Biochemist: The target is a toxin from Enterobacterales, with this sequence: MKLTPLAQEDMESIYLYGLLNFGEEAAERYLSKLENTFSTIAQYRVGTERHEIGRGIYSLPVSSHVIFFLYEVDTVIIVRILHQSQDAVRHLRWI

The starting minibinder is: SMDKTVEALEEVVDKQKARAETIDPEANRGEVEELVTRTGRLMAVVRRLLLELDERGDDSAQVREWVRKLYEALALFEEYYREFKAMLN

This is the structural model for those sequences.
């Protein structure tokens, strides 16, 4: 399982937002929840295929965010982690 | 605000210092593993904040003070990261 550079930036922004608004422990638990979900995605075929975003792109909601990912031969690529209020087509169309 | 962000990071540095001084790693291996993960995340956040401030091109005294504090926090997080990792080995 791998994160794109943009997905890594998404994780950092989510952590900082949590730290500032809810404290270190809450931010850590939320990030751990996302990472546990990455492990689930890597072990199982889950989520909803999102053809309108791109061929082979899947999404899976987790709390206030949606994980966007694709399956490759030997791994899963986490492409983005966007807040549910964000326009996924706009943010993903040019990856 | 950046003032609030720097203050929050400084508070976390203080907590990690206190925990590094008191933790028994043999009795608390799970917590040490969590501390390694947390500290790595904090380092990544501080590095990104420093890059964002540098990209602004703002050379004001206020920005220089934020940059100074962020570099100090980063150095301490890097030190505690190494300490916590060593406790696992």
């Amino acid at each position: 399982m791998k994160l794109t550079p943009l997905a890594q930036e998404d994780m950092e922004s989510i952590y900082l937002y949590g730290l500032l608004n809810f404290g270190e422990e809450a931010a850590e638990r939320y990030l751990s929840k996302l990472e546990n979900t990455f492990s689930t995605i890597a072990q199982y075929r889950v989520g909803t295929e999102r053809h309108e975003i791109g061929r082979g792109i899947y999404s899976l909601p987790v709390s206030s965010h949606v994980i966007f990912f694709l399956y490759e031969v030997d791994t899963v690529i986490i492409v983005r982690i966007l807040h549910q209020s964000q326009d996924a087509v706009r943010h993903l169309r040019w990856i | 605000s950046m003032d609030k962000t720097v203050e929050a990071l400084e508070e976390v540095v203080d907590k990690q210092k206190a925990r590094a001084e008191t933790i028994d790693p043999e009795a608390n291996r799970g917590e040490v593993e969590e501390l390694v993960t947390r500290t790595g995340r904090l380092m990544a956040v501080v590095r990104r904040l420093l890059l964002e401030l540098d990209e602004r091109g703002d050379d004001s005294a206020q920005v220089r003070e934020w940059v100074r504090k962020l570099y100090e926090a980063l150095a301490l997080f890097e030190e505690y990261y190494r300490e916590f990792k060593a406790m696992l080995n």

Structural biologist: All the structures and outcomes we discuss are model predictions, not experimental results.

Biochemist: The first mutant combines V12L and R38S. The binder's V12, on helix 1, rests against the target's E24, and its R38, on helix 2, against target E28. What happens?

Structural biologist: The pair is predicted to boost binding greatly, so this becomes the incumbent, the design we build on. L12 reaches target L19 as well as E24, while S38 still meets E28. Binder R19 gains a salt bridge to E24, and binder V45 a contact with target Y15. Extra nonpolar contact may contribute, but neither substitution can be credited alone.

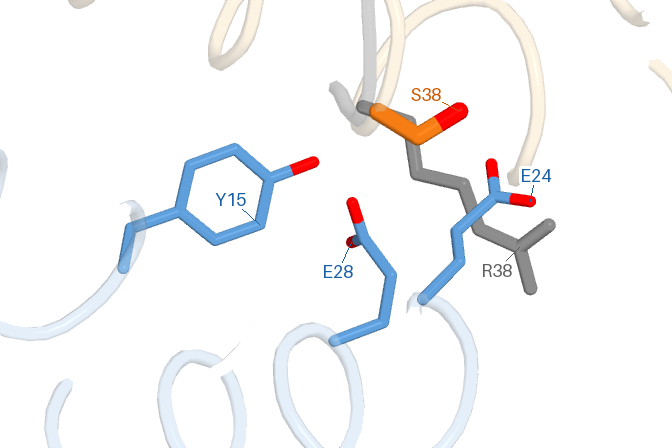
R38S near target Y15, E24 and E28, with the old side chain gray, the new one orange and target residues blue. Here and below, any dashes link polar atoms that lie close in one sampled model; the text goes by what most predictions agree on, which may be fewer bonds.

Biochemist: What about S38R with L42Y? Binder S38 touches target E28, and L42, also on helix 2, lies against target Y15.

Structural biologist: That mutant is far less likely to bind, by the model. It has no reliable placement on the target, so I can't describe new contacts. Two larger side chains may crowd the interface.

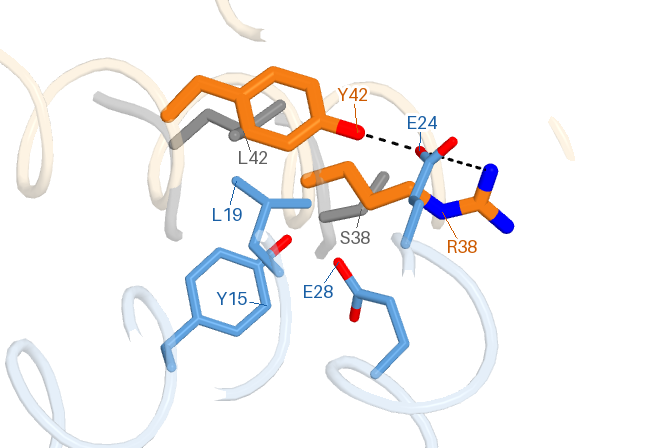
S38R and L42Y with target Y15, L19, E24 and E28.

Biochemist: V45, on the binder's helix 2, sits among target E12, Y15 and L16. How does V45F fare?

Structural biologist: It is expected to hurt badly. The model cannot settle on a bound arrangement, and I suspect a space that suits valine can't take an aromatic ring.

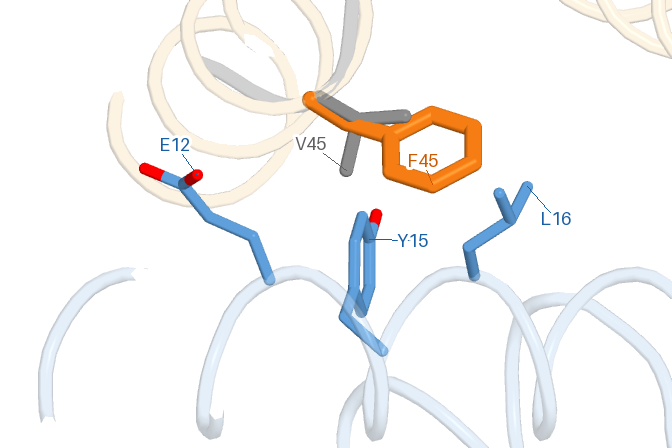
V45F laid onto the earlier design's pose, beside target E12, Y15 and L16.

Biochemist: Take S38N with R48Y. In the incumbent, these helix 2 residues contact target E28 and E9, respectively.

Structural biologist: Together they are predicted to diminish binding. N38 hydrogen-bonds to E28, and Y48 lies against target E9 and E12. Binder R41 trades its salt bridge with E28 for hydrogen bonds to that residue's backbone and to target S32. Losing that charge pair, along with a positive charge at 48, could outweigh the new bonds.

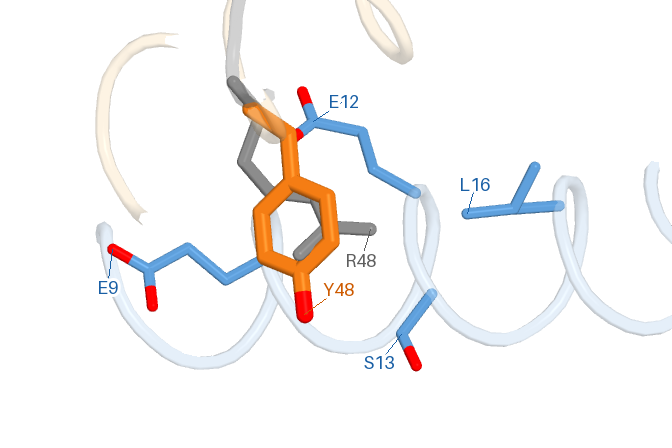
R48Y among target E9, E12, S13 and L16.

Biochemist: And L42F alone, replacing the binder leucine that meets target Y15?

Structural biologist: The model makes it much less likely to bind. F42 keeps Y15 and adds target L19 and E24, so lost contacts don't explain it. Perhaps the rigid ring fits awkwardly: touching more residues need not mean fitting better.

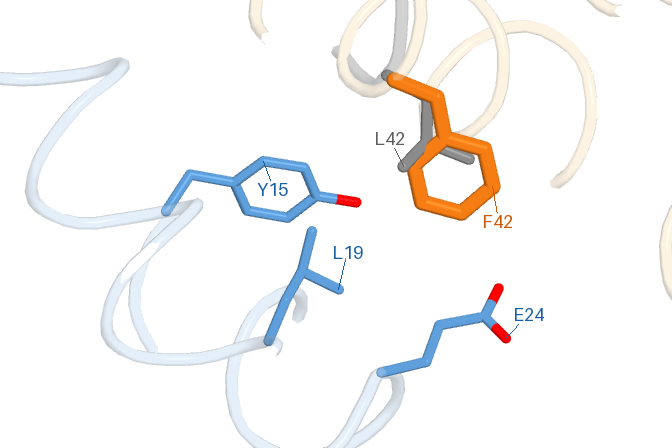
L42F beside target Y15, L19 and E24.

Biochemist: A8, on the binder's helix 1, only grazes target L20. What does A8V do?

Structural biologist: It is expected to help, and it joins the incumbent. V8 now sits properly against L20. The slightly larger side chain probably fills a gap and shields nonpolar surface from water.

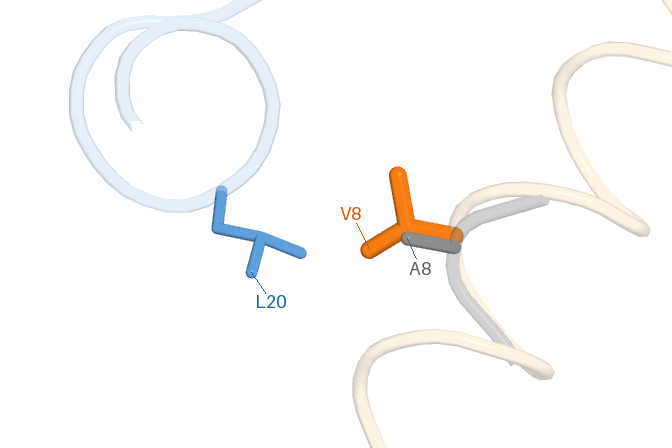
A8V next to target L20.

Biochemist: Also on helix 1, K15L comes with R19K. Binder K15 just brushes target E24, while binder R19 forms a salt bridge with it.

Structural biologist: This is predicted to diminish binding sharply. The bridge is gone, with K19 hardly reaching E24 and binder L15 hardly reaching target L19. The binder also shifts: its L9 meets target L16, and its L12 leaves E24 for target L16 and L20, while its V8 loses L20 and its S38 loses target E28. The longer arginine may help hold the helix in place, though the substitutions aren't separated.

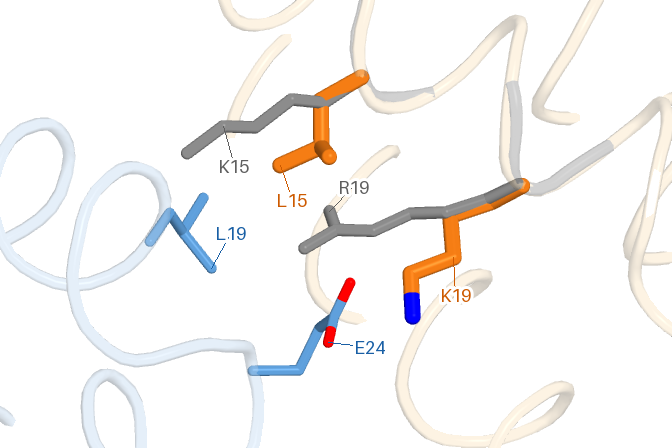
R19K and K15L near target L19 and E24, with the old binder laid onto the new pose.

Biochemist: What if the binder's S38, against target E28, takes the substitution S38F?

Structural biologist: It is expected to hurt a great deal. F38 touches target Y15, E24 and E28, and binder K15 gains a salt bridge to E24. My inference is that a bulky nonpolar ring keeps water from those glutamates without offering hydrogen bonds in return.

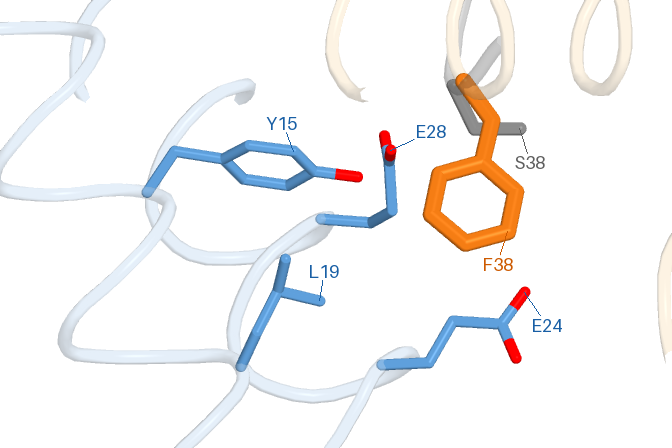
S38F with target Y15, L19, E24 and E28.

Biochemist: How about V8Y with V45L? Binder V8 contacts target L20, and V45 contacts target E12, Y15 and L16.

Structural biologist: Binding becomes far less likely, by the model. Y8 lies against target L19 and L20 and hydrogen-bonds to the backbone of target E24. But L45 retains only L16, and binder A44 loses E12. A poorer fit around 45 would agree with V45F, although the tyrosine may share the blame.

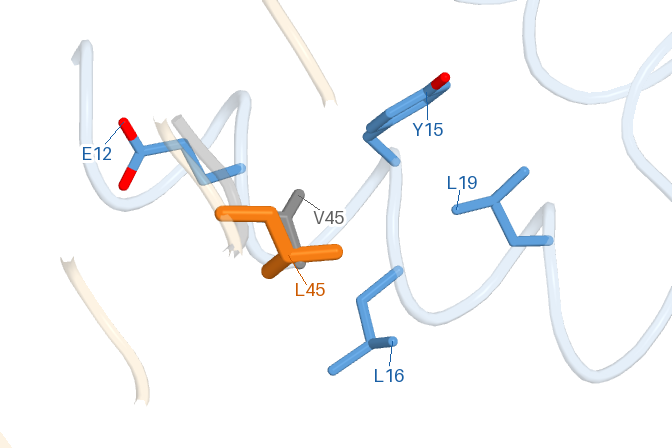
V45L beside target E12, Y15, L16 and L19.

Biochemist: Consider R41K with R48K, on helix 2. Binder R41 lies along target Y15 and L31 and forms salt bridges with E28 and E35. Binder R48 rests on target E9 and bridges to E9 and E12.

Structural biologist: The pair is predicted to diminish binding severely, and no dependable complex emerges. Both charges are preserved, so charge alone seems insufficient. Arginine's reach and its broad, hydrogen-bonding guanidinium group probably matter at one or both sites.

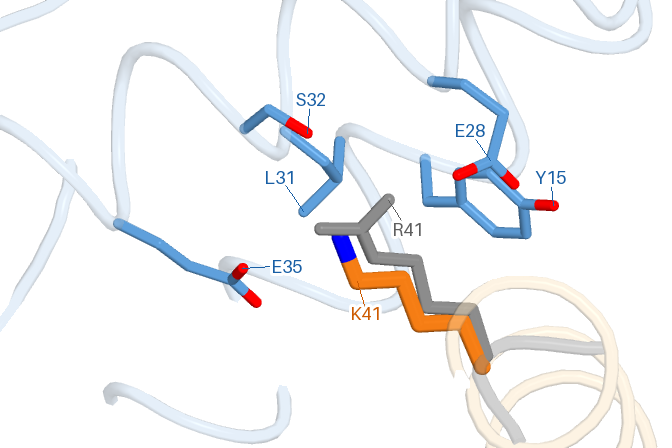
R41K laid onto the earlier design's pose, near target Y15, E28, L31 and E35.

Biochemist: Then R41Y by itself, changing the binder residue that spans target Y15, L31, E28 and E35?

Structural biologist: That is expected to hurt considerably. Y41 contacts target M11, Y15 and L31 and hydrogen-bonds to E35, but makes neither salt bridge. Binder R19 also loses its bridge to target E24, and binder V45 loses Y15. A neutral hydroxyl apparently can't replace the charge pairing.

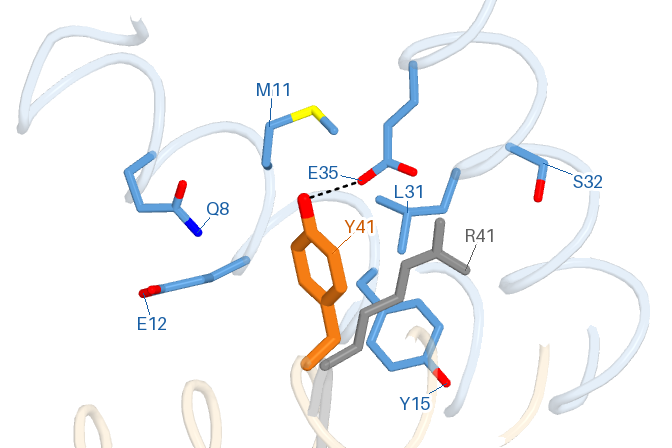
R41Y among target residues including M11, Y15, L31 and E35.

Biochemist: What of Q16M with R41E? Q16, on the binder's helix 1, skims target E24, and R41 bridges target E28 and E35.

Structural biologist: By the model, this mutant is much less likely to bind. Its position on the target is too uncertain to read contacts from. A glutamate between two target glutamates should be repelled, though Q16M's part is unknown.

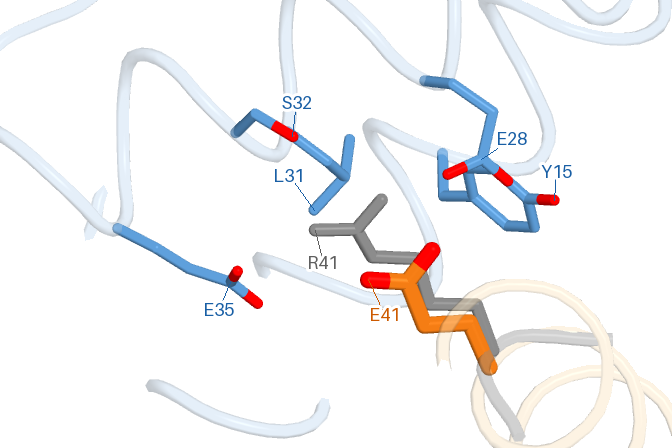
R41E laid onto the earlier design's pose, near target Y15, E28, L31 and E35.

Biochemist: E52R and Y71K fall on the binder's helices 2 and 3. Neither original residue has a consistent target contact. What is the prediction?

Structural biologist: They are expected to help, and both enter the incumbent. R52 lightly brushes target E9 and S13, while K71 still has no stable contact. That explains little. A more positive binder may suit this acidic surface, but I can't say which substitution matters.

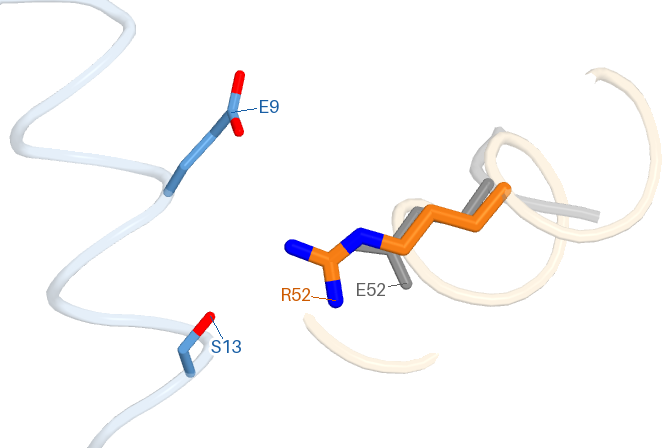
E52R near target E9 and S13.

Biochemist: Back at binder L42, against target Y15, how does L42N do?

Structural biologist: It is predicted to diminish binding markedly. N42 hydrogen-bonds to Y15, and the salt bridge to target E24 passes from binder R19 to K15. Taken with L42F, this suggests the site needs both leucine's nonpolar character and its shape.

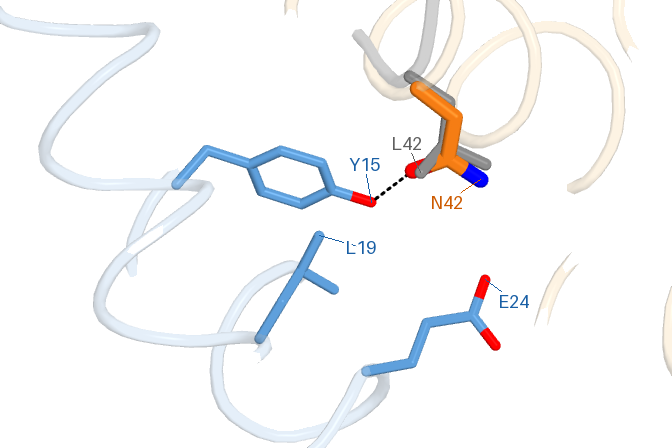
L42N beside target Y15, L19 and E24.

Biochemist: Suppose L12A is paired with S38R. Binder L12 touches target L19 and E24, and S38 touches target E28.

Structural biologist: That is less likely to bind than the incumbent, by the model. R38 forms salt bridges with E24 and E28, but A12 has no lasting hold on the target, and binder R19 loses its bridge to E24. The new bridges seem not to repay those losses.

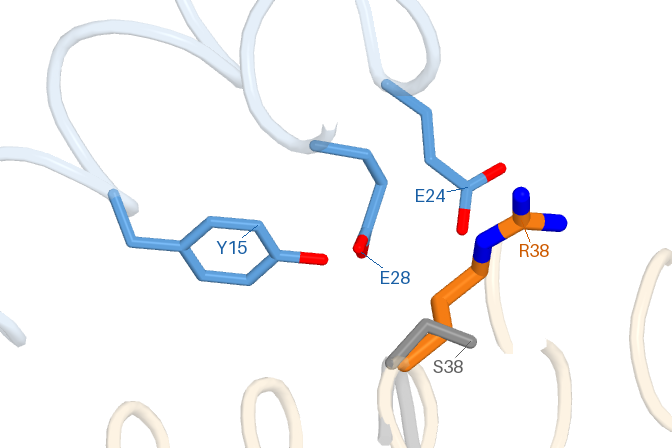
S38R with target Y15, E24 and E28.

Biochemist: And S38M with A44H? On the binder's helix 2, S38 meets target E28 and A44 meets target E12.

Structural biologist: The combination is expected to hurt greatly. M38 touches target E24 and E28, H44 stays against E12, and binder K15 gains a bridge to E24. The contacts show no obvious cause, though added bulk at either small position could strain the fit.

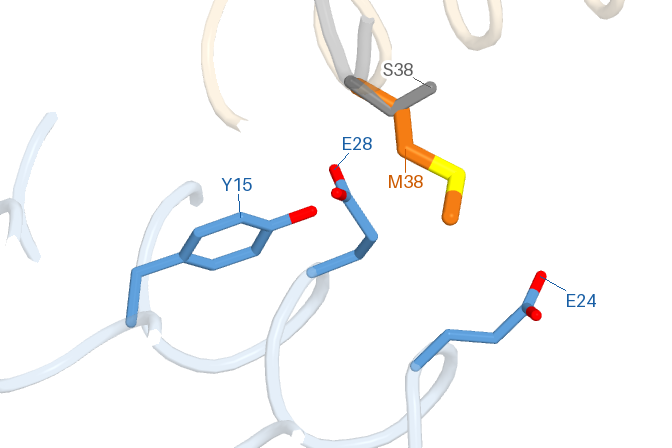
S38M near target Y15, E24 and E28.

Biochemist: What does R41F do, given that this binder arginine rests on target Y15 and L31 and pairs with E28 and E35?

Structural biologist: It is predicted to diminish binding steeply. F41 lies against target M11, Y15 and L31, with no salt bridges. Binder V45 loses Y15, while binder K15 gains a bridge to target E24. As with tyrosine, a ring seems to supply only the nonpolar part of arginine's role.

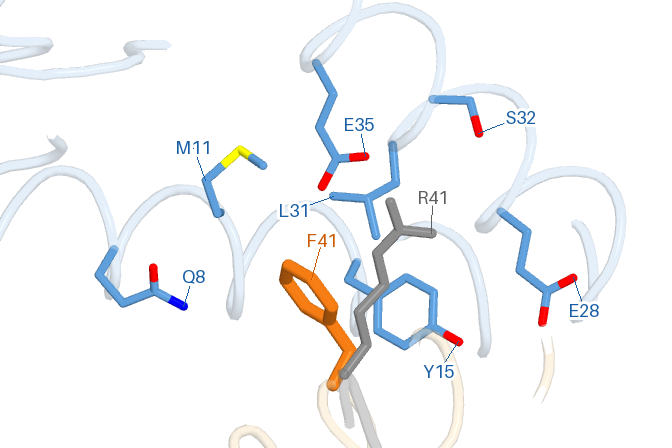
R41F among target residues including M11, Y15, E28, L31 and E35.

Biochemist: Which design comes out best overall?

Structural biologist: The one carrying A8V, V12L, R38S, E52R and Y71K. By the model, it is far more likely to bind than the start, and its interface is predicted with confidence.

Its sequence is: SMDKTVEVLEELVDKQKARAETIDPEANRGEVEELVTSTGRLMAVVRRLLLRLDERGDDSAQVREWVRKLKEALALFEEYYREFKAMLN

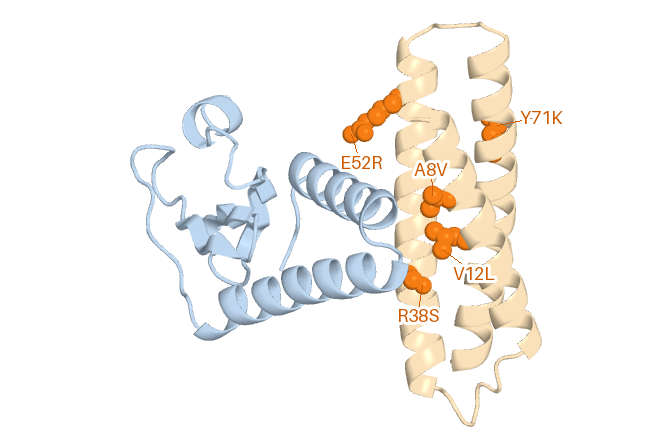
The whole final complex, with the target pale blue, the binder pale orange and side chains that differ from the start as orange spheres.

Biochemist: So what does this target want from a binder?

Structural biologist: The predictions favor modest aliphatic side chains on the target's nonpolar patch and arginines facing its glutamates. On binder helix 1, T5 meets target L16, V8 meets target L20, and L12 meets target L19 and E24, while binder R19 pairs with E24. On helix 2, leucine at 42 and valine at 45 cover target Y15, with the valine also reaching E12 and L16.

Binder position 41 favors arginine, which can lie along target Y15 and L31 while bridging E28 and E35. Binder R48 pairs with target E9 and E12. Small residues appear to suit binder positions 38 and 44, and extra positive charge outside the main contacts may help, although the evidence for that and for 44 and 48 comes from paired substitutions.

The predictions argue against aromatic rings at binder positions 38, 41, 42 and 45, asparagine at 42, and giving up the arginine at 41. Added contacts are a poor guide when they come at the cost of fit or an existing salt bridge.